Engineer: The target is a type II toxin-antitoxin system HicA family toxin from Cyanophyceae.

Target sequence: MPKKIRELKAILLKAGFICEPGKGSHTKWSHPLLLGKLTLSGQDGADAKPYQEKDVTMALKTLVKRKSEEGIE

Starting antibody Fv: VH: EVQLLESGGGLVQPGGSLRLSCAASGITLRKYAMLYWVRQAPGKGLEWIGSILNGRRSTTYYADSAKGRFTISRDNSKNTLYLQMNSLRAEDTAVYYCARSLEDIPFIMGLWGQGTLVTVSS VL: DIQMTQSPSSLSASVGDRVTITCQASESGAYNTLAWYQQKPGKAPKLLIYRVSDLESGVPSRFSGSGSGTDFTLTISSLQPEDFATYYCQQLYTSSSWRYTFGGGTKVEIK

This is the structural model for those sequences.
């Protein structure tokens, strides 16, 4: 079962990401330890596309790696 | 007991310099992604001065009022955050607080120190 | 420059009163970065609420936060004597660089 867009947003919020408005239904997500921004499109009740789930998973993995590289426990 | 303790404040003449320290006890500062300096002039509100991202690169952010004059640094081996203040002006007179982020939320100032007073006067 | 305007700048109320403090930004900041701090005389600020409406651990449930965009509210549902303090809102702006802006504060006095 694909996650809903709202579920991906909740995951990012729990991980300490900041949400910014984008065009239309788009939101932009950033974290001070990460260089790029993650964009999510779609309404909160919509099913996430596979690439959106992968983007969130990869952002979380990158965050864990960055914390380790910066010496953050 | 967990605390942040600022020190190094005092009376200084305009154009002078001071270095403030913020020593942590009961916690390890490297655990927190962001550390902050915030000041409060007597009888006035709070003003963010700058922040430092934890890590080897130690990226810093400064308010316009501090750019070019103030430098934030940290020494994780001493569990201490620093504020170097140069070219001080009368309007820099304030109580200076340090703060650290929440553990999982780097953009929120979670725990604050008690402050140290800096007075810039002739 | 981004400004955060708090209203009122001061107020007096009786124990048990419902108190509402507002914070209005000159432009929208990042979503869900709005925080509220309590500062008692001679003391450092203390985090009350983060991400608009999330209570910090140990903060009484009589405190609540709401709002979105440029308009935010702190409510104390039943004012207590220990709530005498100055309250500050604060928001993060990330458009050109990371900047934190505080409101001017609201002083709450108990009658």

Analyst: Every structure and binding effect here is predicted by computer rather than measured.

Engineer: Numbering runs sequentially along each chain, with H: and L: marking the binder's heavy and light chains and target residues unprefixed. L:Thr33 rests against Ile18. Would L:p.Thr33Gln disrupt binding?

Analyst: Yes, predicted binding weakens, and the complex has no reliable pose. The longer, more polar glutamine probably fits poorly beside the hydrophobic Ile18. The starting design remains the incumbent.

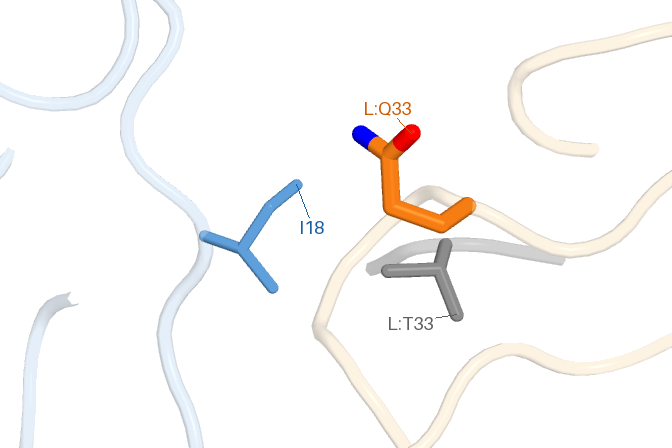
L:p.Thr33Gln beside Ile18, with the old side chain gray, the new one orange and the target's residues blue. Dashes in these pictures mark polar contacts in a single prediction; some don't hold up in repeat predictions, and the text doesn't count them.

Engineer: H:Gly55 only grazes Glu70. True or false: H:p.Gly55Lys boosts affinity.

Analyst: False; computed affinity stays about level. The lysine lies against Glu70, and H:Arg30 gains a hydrogen bond to that residue's backbone, but these contacts bring no clear benefit. The change is not kept.

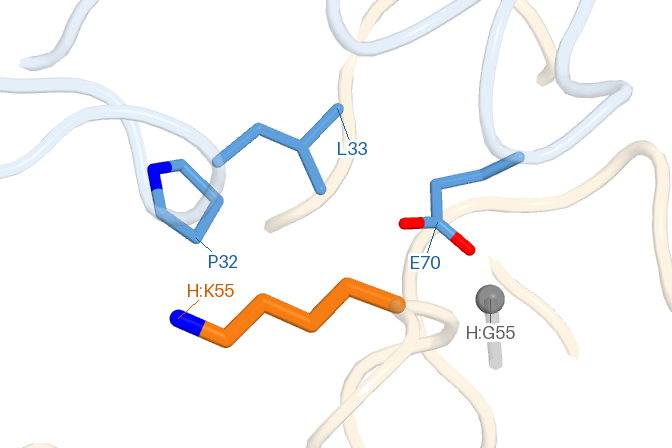
H:p.Gly55Lys with target residues Pro32, Leu33 and Glu70.

Engineer: H:Leu53 sits against Pro32 and Leu33. Is binding lost with H:p.Leu53Arg?

Analyst: Yes, modelled binding declines, and the binder cannot be placed with confidence. This nonpolar patch likely suits leucine better than a long, charged side chain that is costly to remove from water.

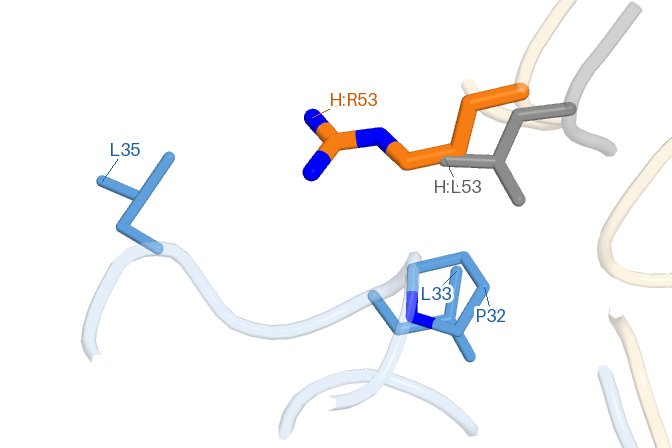
H:p.Leu53Arg with target residues Pro32, Leu33 and Leu35.

Engineer: Back at H:Gly55, with its faint touch on Glu70, does H:p.Gly55Arg give a better binder than the incumbent?

Analyst: Yes, it is predicted to bind better and becomes the incumbent. The arginine leans on Glu70. Lysine does too, so charge alone is an unlikely explanation; arginine's broad, flat guanidinium group may fit this surface better.

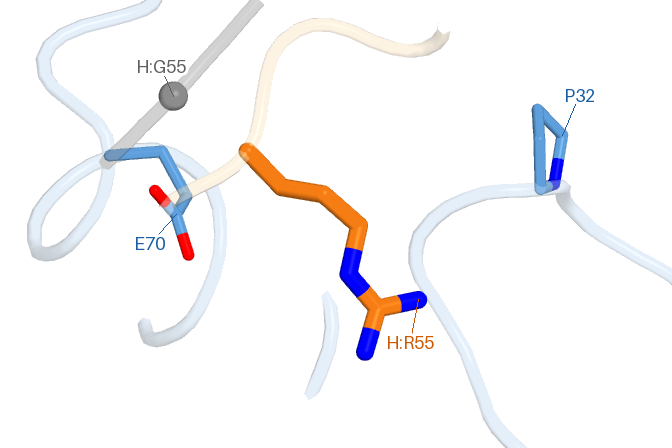
H:p.Gly55Arg with target residues Pro32 and Glu70.

Engineer: H:Lys31 brushes Gly71, Ile72 and Glu73, while H:Ala33 brushes Leu33 and Ile72. Would H:p.Lys31Phe together with H:p.Ala33Trp disrupt binding?

Analyst: Yes, predicted binding falls sharply, with no dependable pose. The aromatic rings may crowd the site, and a positive charge near Glu73 is removed, but neither change can be blamed individually.

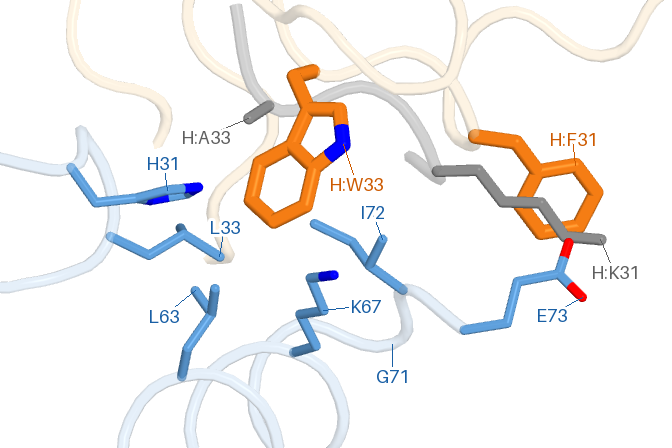
H:p.Lys31Phe and H:p.Ala33Trp with target residues including Leu33, Gly71, Ile72 and Glu73.

Engineer: L:Tyr31 makes a backbone-to-backbone hydrogen bond with Cys19 and lies across Cys19, Glu20 and Pro21. True or false: L:p.Tyr31Asn raises affinity.

Analyst: False; expected affinity goes down. Asparagine keeps the backbone bond and the packing at Cys19, but no longer covers Glu20 or Pro21. The ring's reach along this target strand appears to matter.

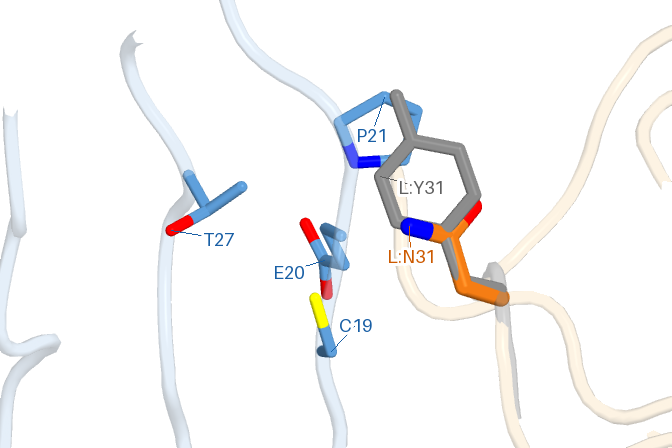
L:p.Tyr31Asn with target residues Cys19, Glu20 and Pro21.

Engineer: H:Arg56 hydrogen-bonds to Glu70 through its backbone, and L:Tyr31 still covers Cys19 to Pro21. Is binding lost with H:p.Arg56Pro plus L:p.Tyr31Arg?

Analyst: Yes, computed binding drops steeply, and no trustworthy arrangement emerges. Proline has no backbone amide hydrogen to donate, and arginine may not reproduce the tyrosine's packing. Either or both could be responsible.

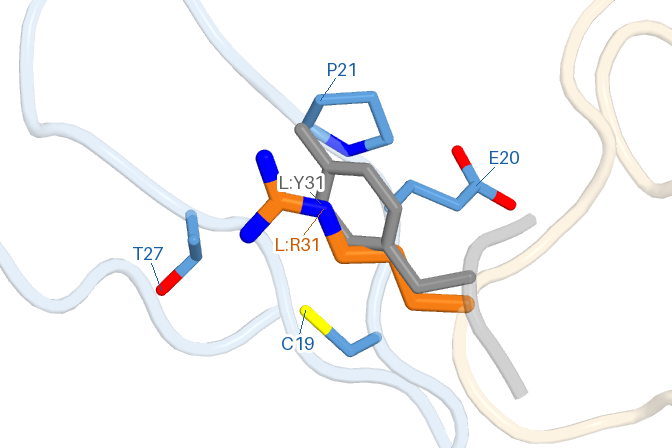
L:p.Tyr31Arg with target residues Cys19, Glu20 and Pro21.

Engineer: In the incumbent, L:Asn32 nestles against Leu13, Ile18 and Cys19 and hydrogen-bonds to the backbones of Phe17 and Cys19. Is the L:p.Asn32Asp design a better binder?

Analyst: No, it is predicted to be poorer. Aspartate holds no stable contact, although H:Arg55 gains packing with Leu33, L:Arg51 with Leu13 and L:Leu92 with Ile18. A charged group that cannot donate hydrogen bonds probably suits this niche less than the neutral amide does.

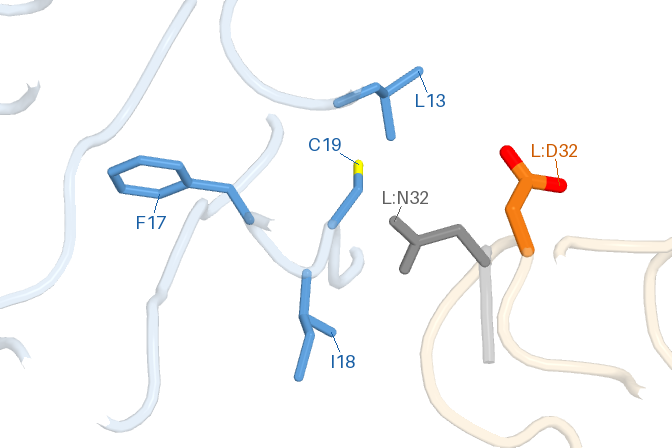
L:p.Asn32Asp with target residues Leu13, Phe17, Ile18 and Cys19.

Engineer: H:Ile105 scarcely reaches Gly16, while L:Tyr31 spans Cys19 to Pro21. Would H:p.Ile105Arg with L:p.Tyr31Ser disrupt binding?

Analyst: Yes, modelled binding is much weaker, and the pose is uncertain. Serine is probably too small to replace the ring, though its effect cannot be separated from the arginine's.

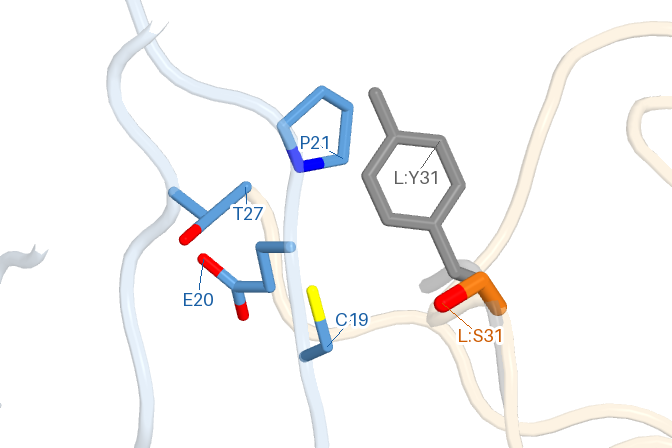
L:p.Tyr31Ser with target residues Cys19, Glu20 and Pro21.

Engineer: Take L:Tyr31 alone, with those same strand contacts. True or false: L:p.Tyr31Asp improves affinity.

Analyst: False; predicted affinity falls. Aspartate only skims Cys19 and loses the backbone bond, though L:Leu92 gains contact with Ile18. Losing the ring likely hurts, and nearby Glu20 may repel the new negative charge.

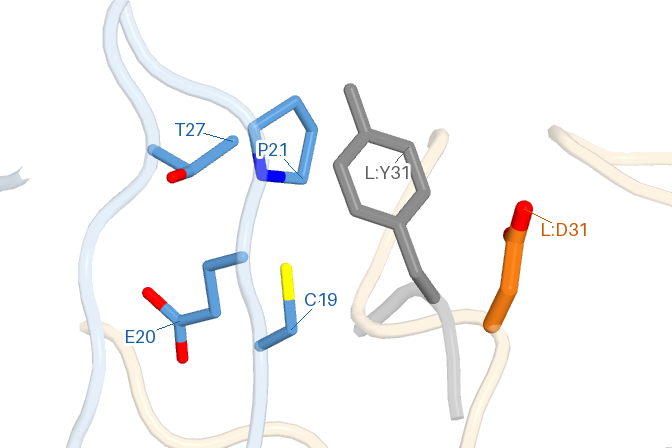
L:p.Tyr31Asp with target residues Cys19, Glu20 and Pro21.

Engineer: L:Asn32 engages Leu13 and the stretch from Phe17 to Cys19. Is binding lost with L:p.Asn32Gly?

Analyst: Yes, binding is expected to decline. Glycine makes no lasting contact, although L:Leu92 again meets Ile18. Together with the aspartate result, this suggests that the site prefers a neutral side chain that fills it.

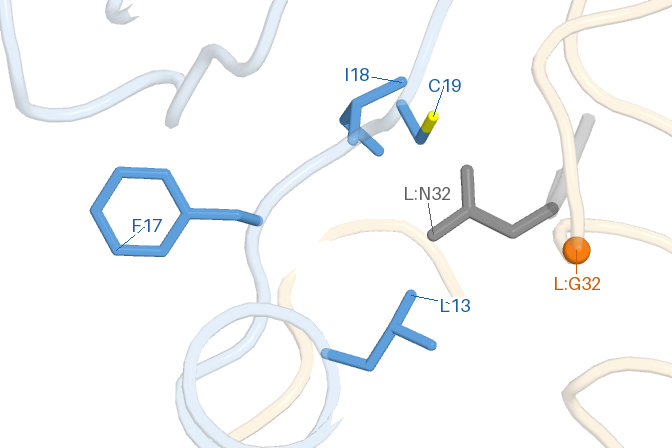
L:p.Asn32Gly with target residues Leu13, Phe17, Ile18 and Cys19.

Engineer: H:Glu103 has no consistent target contact, and H:Phe107 presses on Ile18. Does H:p.Glu103Lys with H:p.Phe107Tyr beat the incumbent?

Analyst: Yes, predicted binding improves, and both changes carry forward. H:Lys103 just reaches Glu73, H:Tyr107 stays on Ile18, and L:Leu92 joins it there. L:Asn32 loses its hydrogen bonds to Phe17 and Cys19, so those seem dispensable here. Reversing the charge near Glu73 may help, but the gain cannot be assigned to either change alone.

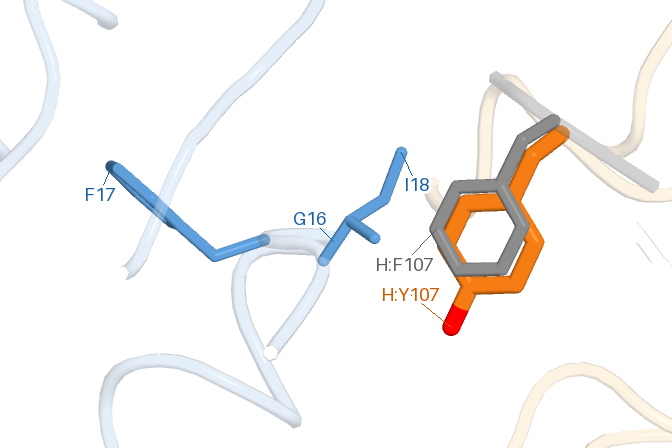
H:p.Phe107Tyr with target residues Gly16, Phe17 and Ile18.

Engineer: H:Asn54 lies against Ile72. Would H:p.Asn54Gln disrupt binding?

Analyst: No, modelled binding looks undisturbed. Glutamine lightly touches Leu33, Glu70 and Ile72, perhaps trading close packing for looser contact of similar value. The incumbent keeps its asparagine.

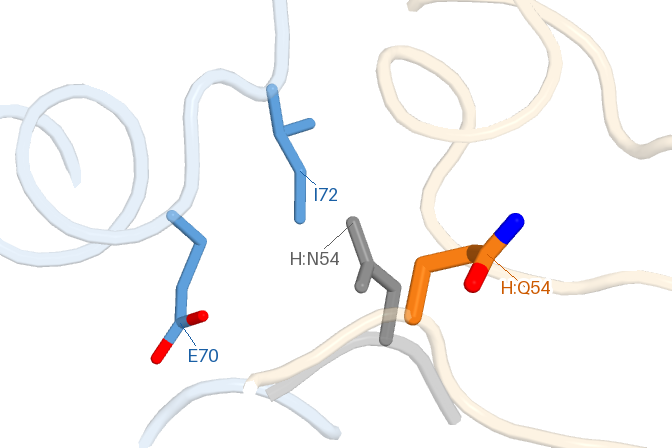
H:p.Asn54Gln with target residues Glu70 and Ile72.

Engineer: L:Thr94 hydrogen-bonds to Glu20. True or false: L:p.Thr94Arg boosts affinity.

Analyst: True, computed affinity goes up, making this design the incumbent. The arginine itself hardly touches Glu20, but neighboring L:Ser95 now bonds to it through both backbone and side chain, and L:Thr33 regains its packing on Ile18. The benefit may come from a resettled loop, helped by positive charge near the glutamate.

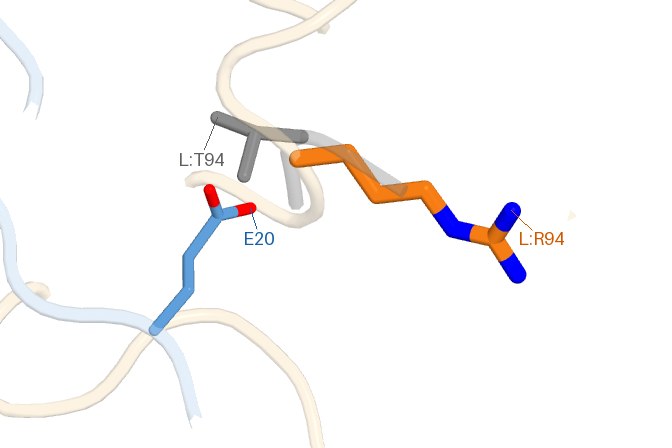
L:p.Thr94Arg with target residue Glu20.

Engineer: L:Leu92 rests on Ile18. Is binding lost with L:p.Leu92Gly?

Analyst: Yes, predicted binding declines severely, leaving no credible pose. Glycine probably opens a gap in the hydrophobic cluster around Ile18 and may loosen the loop as well.

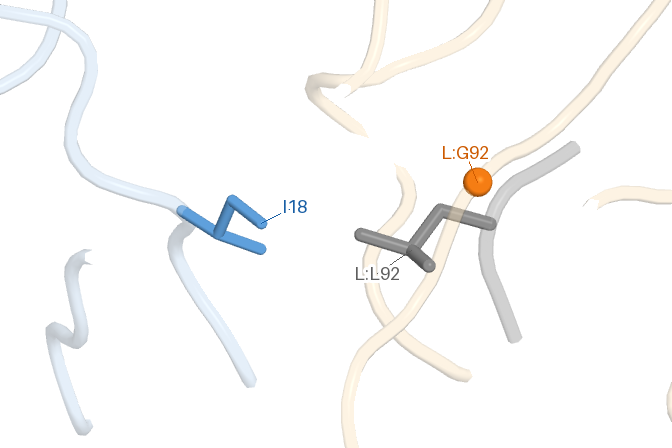
L:p.Leu92Gly with target residue Ile18.

Engineer: H:Tyr107 also sits against Ile18. Is the H:p.Tyr107Leu design a better binder than the incumbent?

Analyst: No, it is predicted to be far poorer. Leucine contacts both Ile18 and Pro32, but H:Met34 loses its packing on Pro32, H:Pro106 its packing on Gly16, and L:Ser95 its backbone bond to Glu20. L:Arg94 also ends up near the like-charged Lys37. The aromatic ring may hold the surrounding loops in position.

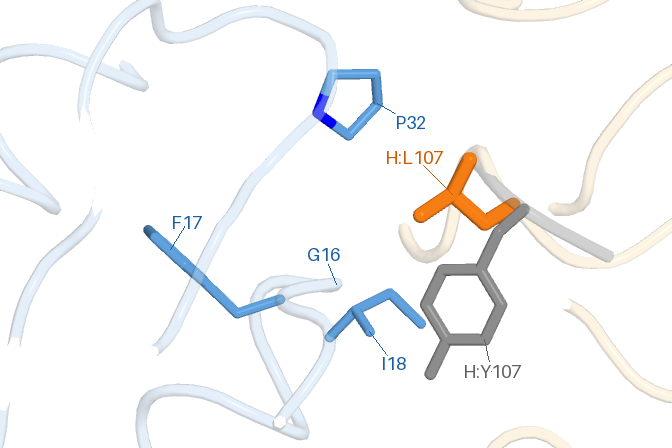
H:p.Tyr107Leu with target residues Gly16, Phe17, Ile18 and Pro32.

Engineer: L:Thr33 touches Ile18 in the incumbent. Would L:p.Thr33Phe disrupt binding?

Analyst: Yes, modelled binding suffers badly. Phenylalanine finds no stable contact, H:Pro106 comes off Gly16, and L:Ser95 loses its bonds to Glu20. As with glutamine, the likely problem is too much bulk for the space.

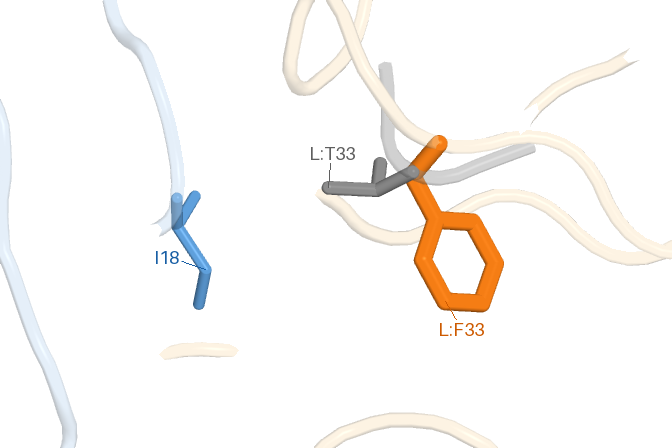
L:p.Thr33Phe with target residue Ile18.

Engineer: Which design is best overall?

Analyst: The incumbent, carrying H:p.Gly55Arg, H:p.Glu103Lys, H:p.Phe107Tyr and L:p.Thr94Arg. It is predicted to bind far better than the starting design, with a confidently modelled interface.

Its sequence: VH: EVQLLESGGGLVQPGGSLRLSCAASGITLRKYAMLYWVRQAPGKGLEWIGSILNRRRSTTYYADSAKGRFTISRDNSKNTLYLQMNSLRAEDTAVYYCARSLKDIPYIMGLWGQGTLVTVSS VL: DIQMTQSPSSLSASVGDRVTITCQASESGAYNTLAWYQQKPGKAPKLLIYRVSDLESGVPSRFSGSGSGTDFTLTISSLQPEDFATYYCQQLYRSSSWRYTFGGGTKVEIK

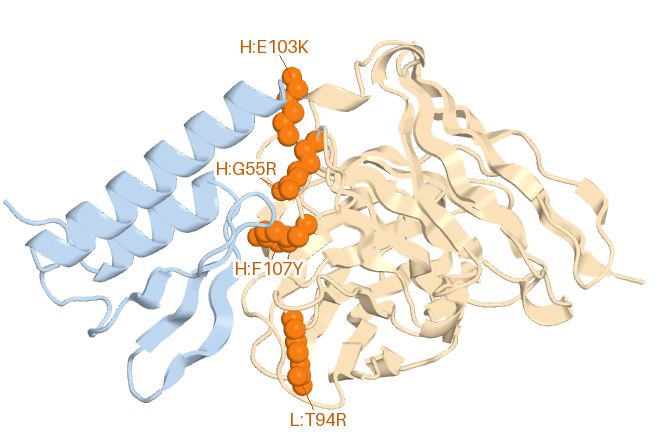
The whole final complex, with the target pale blue, the binder pale orange and the side chains that differ from the start as orange spheres.

Engineer: What does this target want from a binder?

Analyst: The predictions favor a snug, largely hydrophobic surround for Ile18, made of compact L:Thr33, aliphatic L:Leu92 and aromatic H:Tyr107 and L:Trp98. Next to it, nonpolar H:Ala33, H:Met34, H:Leu53 and H:Pro106 cover the target loop from His31 to Leu33.

Along the strand from Cys19 to Pro21, they favor the ring and backbone bond of L:Tyr31, with neutral L:Asn32 beside it. They also favor L:Arg94, although it is L:Ser95 that hydrogen-bonds to Glu20, Ser30 and Lys37 in the final model. L:Arg51 bonds to the backbone of Leu13.

The target's acidic end pairs with basic residues. H:Lys31 and H:Lys103 form salt bridges with Glu73, H:Arg55 lies against Glu70, and H:Arg30 and the backbone of H:Arg56 add hydrogen bonds there. Added charge is not always enough, as lysine at H:55 suggests.

The predictions disfavor larger side chains at L:33, arginine at H:53, aspartate or glycine at L:32, removing the side chain at L:92, and giving up the aromatic ring at L:31 or H:107.